Target, a Rieske domain-containing protein from unclassified candidate division Zixibacteria: MADYKVAKLGEVPPGKTKIVTAGKKELVLCNIEGVYYCIDNVCTHDEGPLGEGVLEGDVIECPRHGAQFKVTTGEVVLMPAVVPIATYPVRLQGDQITVTLEG

Starting minibinder: MEEFERFFKRENPEELEEVLEDFSEEERRRIIRRFLEKLADFWMRKVRREGLSRREKRELHEEIKRNATRSFIEYVEELLR

Computed backbone of the complex, before any changes:
């Protein structure tokens, strides 16, 4: 397991997302009312860039065909995606936001 | 199988195991993936053809989920013919 600093507190306002890098992965850091969640930046339907999509509540919508996922669990909310998106643990350490990857 | 279970509500795990018993694990994964792709394609085509609203897209998604287990069993049974 490896921890990566992906952002500082304040870089991602509540209700917003940011595409971040952790190792060789592109991820999406989401701020939901002060609580951070992190998912892959790759939609499971067509590999669309989820971080370019819209976050409404805890649901992000892929900009390509409108597949929707819960960022808290990774579960599909709306087709055409049928496979959940991966999620990653997020920690606040001082003013640093870190994400944990398995490798 | 776990992905299939998470996406679809199961009515009868034993019935699913029976229809899949003649397939290797690799074949099962391929069959499940292909079926899921067919569902997504169906949803997409209906959305485009009928110009569904955001609410109607959601309703269609839920309808497909409600029928998915039965549709999957029928799909696999056609493959065994």
């Amino acid at each position: 397991m490896a921890d990566y600093k992906v952002a500082k507190l304040g870089e991602v306002p509540p209700g917003k997302t940011k595409i971040v890098t952790a190792g060789k992965k592109e991820l999406v850091l989401c701020n939901i009312e002060g609580v951070y969640y992190c998912i892959d930046n790759v939609c499971t339907h067509d590999e669309g860039p989820l971080g370019e999509g819209v976050l409404e509540g805890d649901v992000i919508e892929c900009p390509r065909h409108g597949a929707q996922f819960k960022v808290t669990t990774g579960e599909v909310v709306l087709m055409p995606a049928v496979v959940p998106i991966a999620t990653y643990p997020v920690r606040l350490q001082g003013d640093q936001i870190t994400v944990t990857l398995e490798g | 199988m776990e992905e299939f279970e998470r996406f679809f509500k199961r009515e009868n795990p034993e019935e699913l195991e029976e229809v899949l018993e003649d397939f290797s694990e690799e074949e099962r994964r391929r069959i499940i993936r292909r079926f899921l792709e067919k569902l997504a394609d169906f949803w997409m085509r209906k959305v485009r053809r009928e110009g569904l609203s955001r609410r109607e897209k959601r309703e269609l998604h839920e309808e497909i989920k409600r029928n998915a287990t039965r549709s999957f069993i029928e799909y696999v049974e056609e493959l065994l013919r």

All structures and binding outcomes described here were computed predictions, not measurements.

## Mutant 1

The starting binder, the first parent, received R33->M, L36->W, M44->L and R58->I. In helix 3, R33 had touched target V83, L36 target V82, and M44 target H65 and P80; R58 in helix 4 had grazed target L78. The modelled interface deteriorated. M33 and I58 kept the old contacts and W36 added target M79, but L44 made no lasting contact. Branched leucine may have lacked methionine's reach, although that change was not isolated.

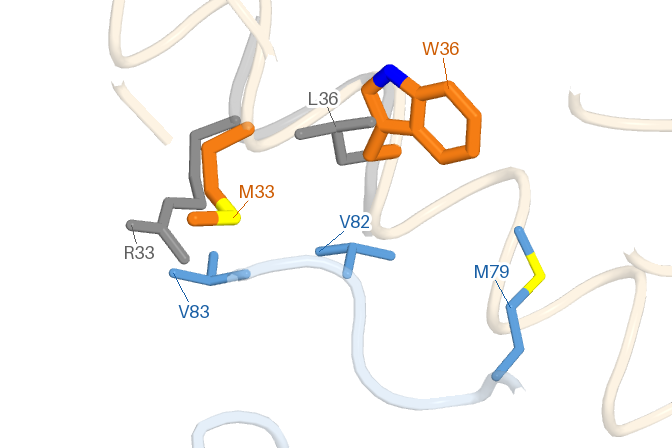
L36->W and R33->M beside target M79, V82 and V83, with old side chains gray, new ones orange and target residues blue. These views use one predicted model apiece and draw its polar contacts as dashes; the text follows the consensus of the predictions, so the two can differ.

## Mutant 2

A40->V altered a helix 3 residue that had rested on target P80. The predicted effect was positive, and this mutant became the parent. V40 lay against target V82, while binder M44 additionally reached target H45. The larger nonpolar side chain probably filled the space beside this target loop better.

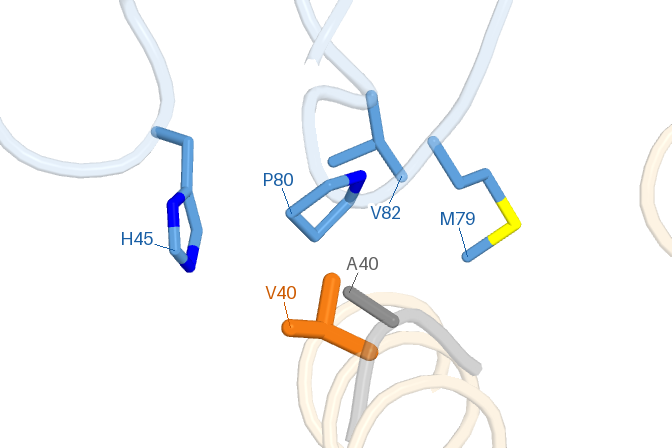
A40->V with target H45, M79, P80 and V82.

## Mutant 3

Helix 3 received E26->R, K38->R, V40->A and W43->Y. E26 and K38 had lacked stable contacts, V40 had touched target V82, and W43 had covered target L78, M79 and P80. The predicted effect was neutral, and the parent was retained. A40 returned to target P80, and Y43 kept target M79 and P80, hydrogen-bonding to the M79 backbone. Binder M44 lost target H45, while binder R48 hydrogen-bonded to target H65. The new bonds may have offset the lost packing.

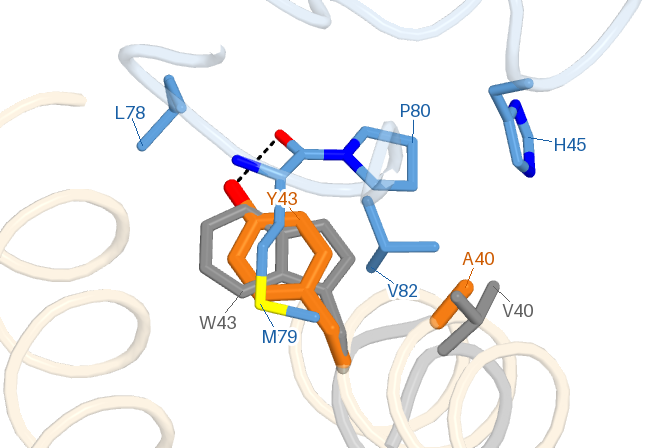
W43->Y and V40->A with target H45, L78, M79, P80 and V82.

## Mutant 4

R54->N and H61->F were made in helix 4. R54 had formed a salt bridge with target E61; H61 had contacted target V77 and L78 and hydrogen-bonded to the backbone of V77 and M79. The modelled interface deteriorated sharply, and the binder could not be placed reliably. Asparagine lacks the charge and phenylalanine the hydrogen-bonding nitrogens, so either loss could have been responsible.

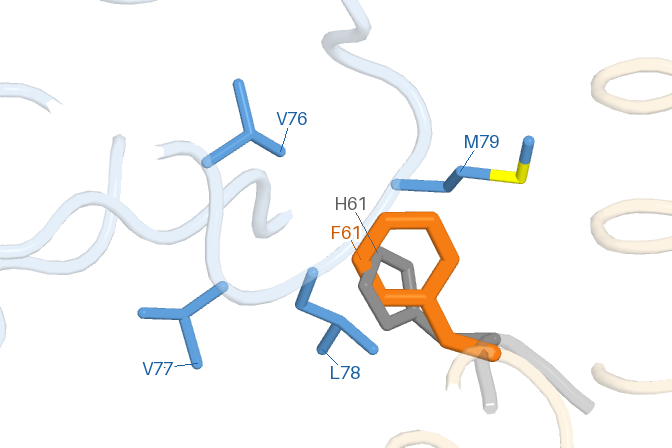
H61->F with target V76, V77, L78 and M79.

## Mutant 5

F7->M in helix 1 was paired with K57->F in helix 4. F7 had leaned on target P84, and K57 on target L78. A strongly negative predicted effect followed, with no dependable binding arrangement. Losing the ring at position 7, or adding a rigid one at 57, may have disturbed the fit.

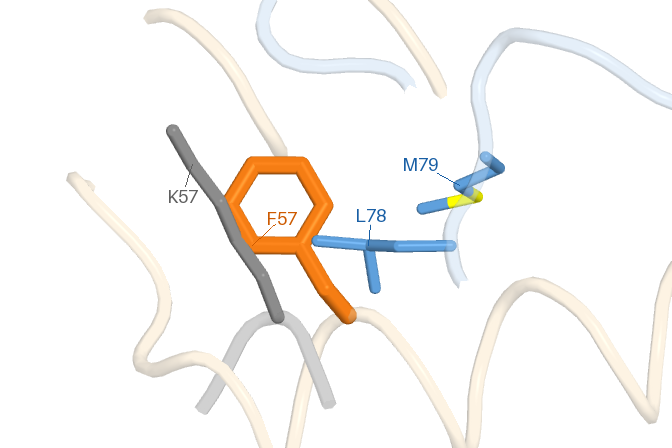
K57->F with target L78 and M79.

## Mutant 6

W43->M alone replaced the tryptophan lying across target L78, M79 and P80. The modelled interface deteriorated greatly, leaving the binder's position uncertain. Since tyrosine had been tolerated amid other changes, this nonpolar stretch appeared to favor a broad aromatic ring over a slender chain.

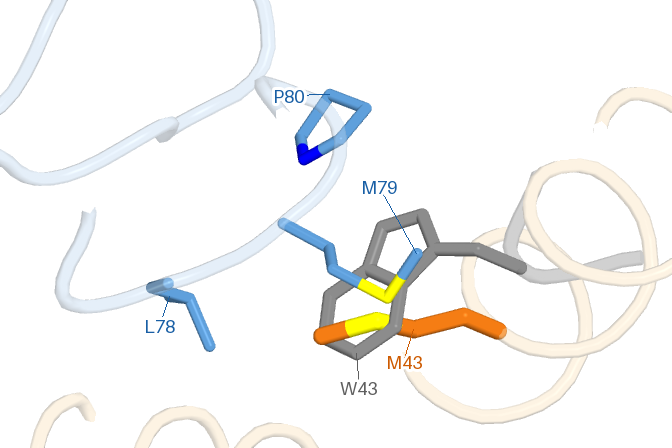
W43->M with target L78, M79 and P80.

## Mutant 7

This mutant combined F4->Y, F7->N, L39->Y and R54->K. F4 had touched target V83 and F7 target P84, while L39 had brushed target M79 and R54 had paired with target E61. The predicted effect was strongly negative. Yet all these contacts persisted, including the salt bridge, and Y4 added target V82, so the contacts did not explain the result.

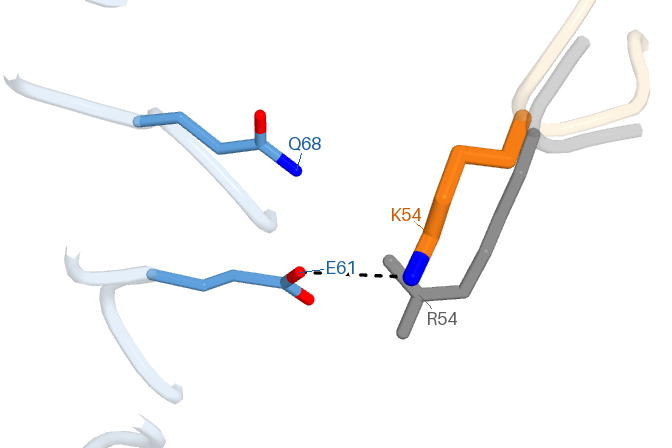
R54->K with target E61 and Q68.

## Mutant 8

M44->Q and K57->M were introduced together. M44 had sat against target H45, H65 and P80, and K57 against target L78. The modelled interface deteriorated severely, and no reliable complex emerged. Polar glutamine may have packed poorly where methionine had fitted, though the lost charge at position 57 could also have mattered.

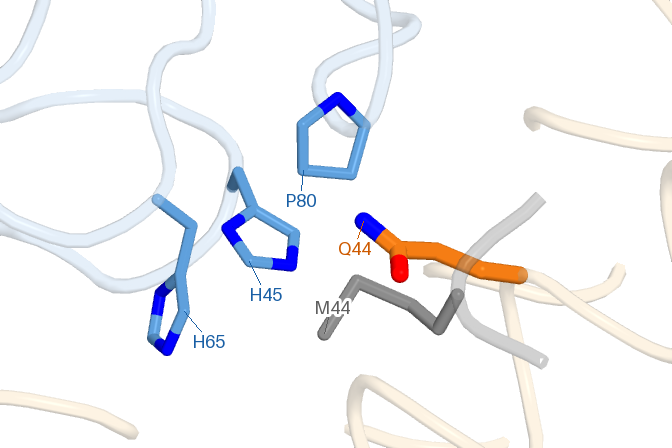
M44->Q with target H45, H65 and P80.

## Mutant 9

The changes were F4->Y, R6->A, P13->V and K57->R. F4 had contacted target V83 and K57 target L78; R6 (helix 1) and P13 (helix 2) had no consistent target partner. The modelled interface improved, giving a new parent. A6 met target P84, R57 grazed target H65 and L78, and neither Y4 nor V13 held a contact. Binder F7 gained target M79 and V82, and binder V40 gained target P80. The small alanine may have let helix 1 settle more snugly, but no single change could be credited.

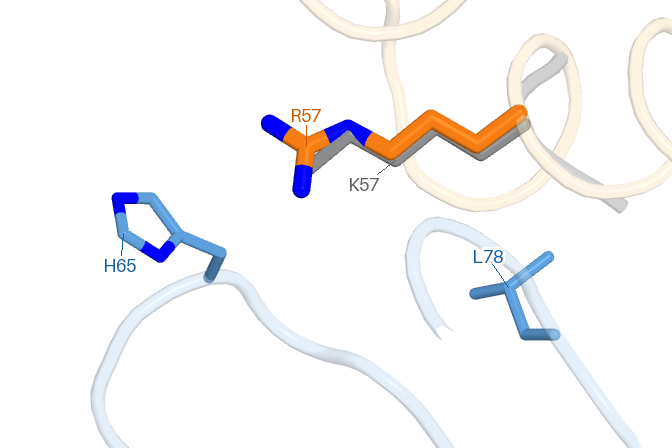
K57->R with target H65 and L78.

## Mutant 10

E3->R in helix 1 and R48->E in helix 3 reversed the charges of residues without persistent target contacts. The predicted effect was positive, and both changes were carried forward. R3 lay against target V83, as Y4 now did, while E48 stayed unengaged. Arginine's long aliphatic stem may have extended the packing, although an electrostatic contribution from either change remained possible.

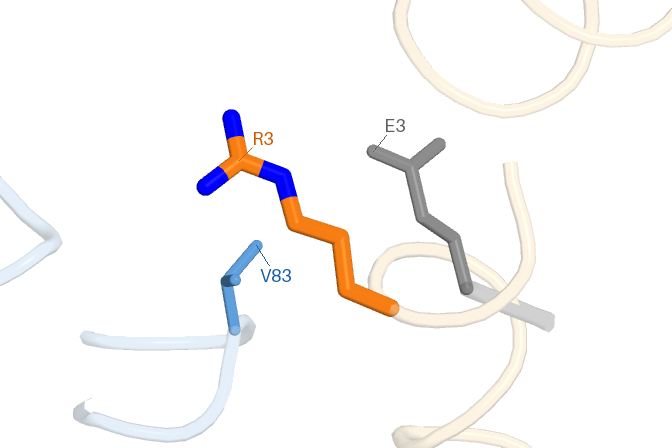
E3->R with target V83.

## Mutant 11

R3->W and M44->K replaced residues that had touched, respectively, target V83 and target H45, H65 and P80. The modelled interface deteriorated markedly. W3 kept target V83, but binder Y4 lost it. K44 touched and hydrogen-bonded to target H45 while giving up H65 and P80. As in the leucine and glutamine mutants, methionine's combination of length and nonpolar character may have been missed, though W3 could have contributed.

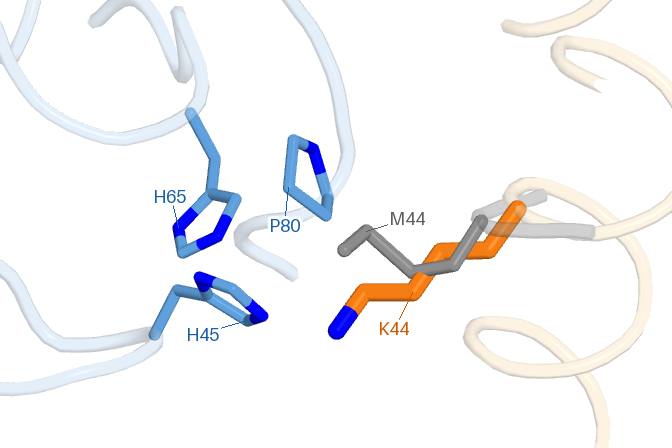
M44->K with target H45, H65 and P80.

## Mutant 12

L39->K was combined with H61->M, I64->M and R70->E in helix 4. L39 had skimmed target M79, I64 had pressed against it, and R70 had no regular contact. H61 had lain along target V77, L78 and M79, hydrogen-bonding to the backbone. The predicted effect was large and negative, with no trustworthy placement of the binder. Loss of the histidine's hydrogen bonds, shared with mutant 4, was a plausible but unisolated cause.

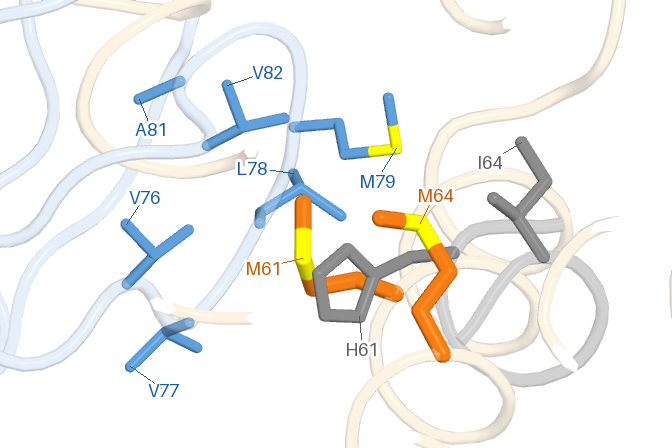
H61->M and I64->M, laid onto the parent's pose, with target V76, V77, L78, M79, A81 and V82.

## Mutant 13

T69->P changed a helix 4 residue that had made no sustained target contact. The modelled interface deteriorated greatly. P69 made none either, but binder R3 and Y4 lost target V83, and A6 lost target P84. Binder L39 settled on target M79, and R58 hydrogen-bonded to target Q68. Proline probably distorted its helix and indirectly displaced helix 1.

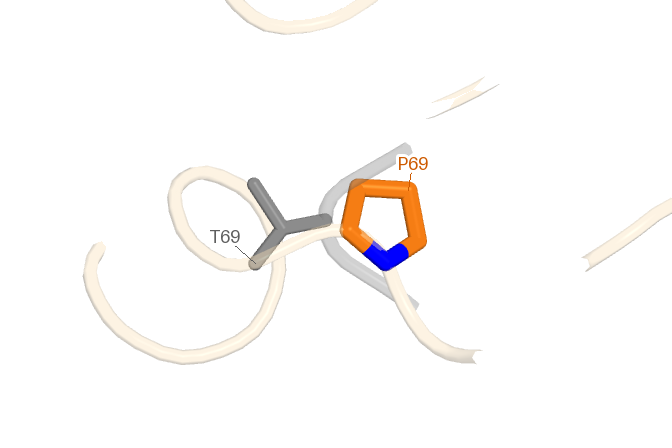
T69->P, with no target residue near enough to be drawn.

## Mutant 14

The parent received R3->D, A6->V, F7->M and R58->K. R3 had contacted target V83, A6 target P84, and F7 target M79 and V82; R58 had grazed target L78. A strongly negative effect was predicted. V6, M7 and K58 kept the old contacts, and V6 added target V76, but D3 only brushed target V82 and V83. Binder Y4 lost target V83, and H61 no longer packed against target V77. The shorter aspartate or bulkier valine may have unseated helix 1, and F7->M had also featured in mutant 5.

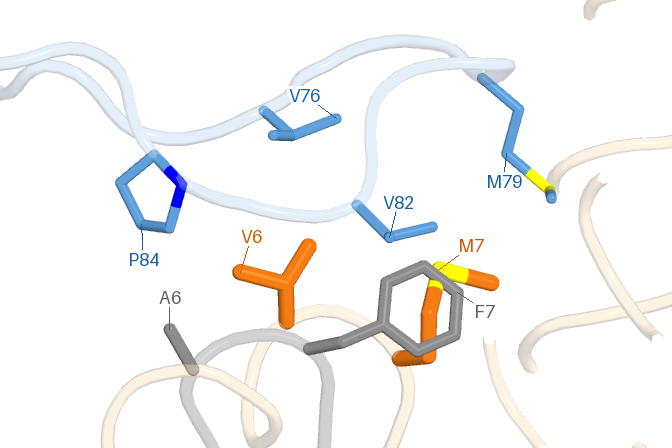
A6->V and F7->M with target V76, M79, V82 and P84.

## Mutant 15

L39->G removed a helix 3 side chain that had only skimmed target M79. The modelled interface deteriorated sharply. G39 retained that marginal contact, but binder R3 lost target V83, V40 lost target V82, and H61 lost its hydrogen bond to the target V77 backbone. Leucine probably supported the binder's fold, which flexible glycine would loosen.

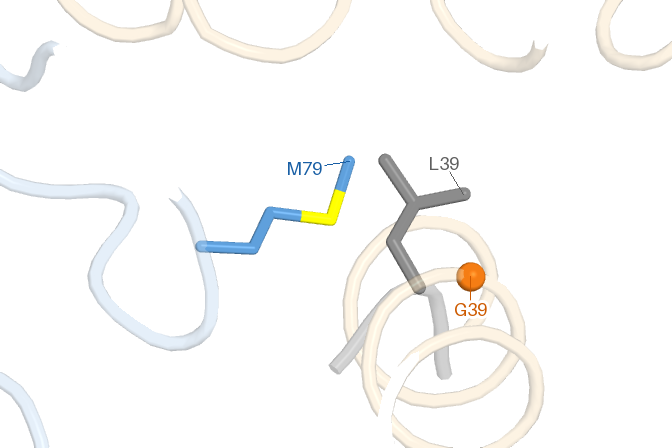
L39->G with target M79.

## Mutant 16

V40->A shortened the residue resting on target P80 and V82. The predicted effect was negative, so the parent stood. A40 kept only target P80, supporting the inference from mutant 2 that valine helped by reaching target V82.

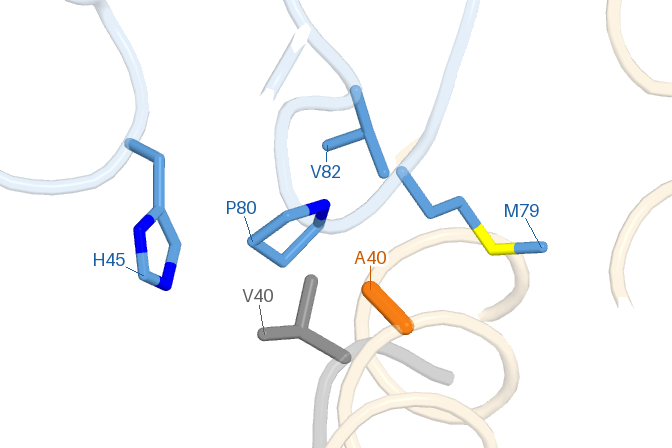
V40->A with target H45, M79, P80 and V82.

## Final design and target preferences

Mutant 10 was the best design overall, carrying E3->R, F4->Y, R6->A, P13->V, A40->V, R48->E and K57->R. Its modelled interface was confidently placed and greatly improved over the start.

Final sequence: MERYEAFFKRENVEELEEVLEDFSEEERRRIIRRFLEKLVDFWMRKVEREGLSRRERRELHEEIKRNATRSFIEYVEELLR

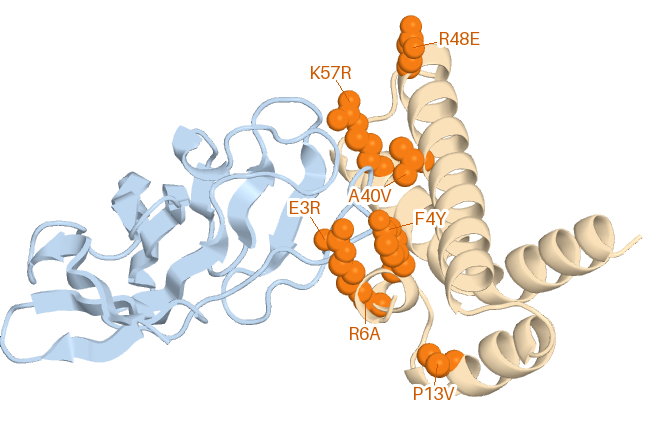
The final complex, with the target pale blue, the binder pale orange and side chains differing from the start as orange spheres.

The predictions favored nonpolar coverage of the target loop from V77 to P84. In binder helix 3, this meant an aromatic residue at 43 over target L78, M79 and P80, valine at 40 against target P80 and V82, and methionine at 44 against target H45, H65 and P80, with L36 also on target V82. Helix 1 contributed long R3 and aromatic Y4 on target V83, small A6 on target P84, and aromatic F7 on target M79 and V82. Helix 4 placed I64 on target M79 and supplied the polar anchors: H61 to the target V77 and M79 backbone, and R54 to target E61. Among these positions, only 40 and 43 were tested by single changes.

The predictions disfavored shrinking binder V40, removing the ring at 43, and placing glycine at 39 or proline at 69, even though the latter positions had little or no target contact. Mutants that replaced binder F7, M44, R54 or H61 also consistently fared worse, although each carried other changes.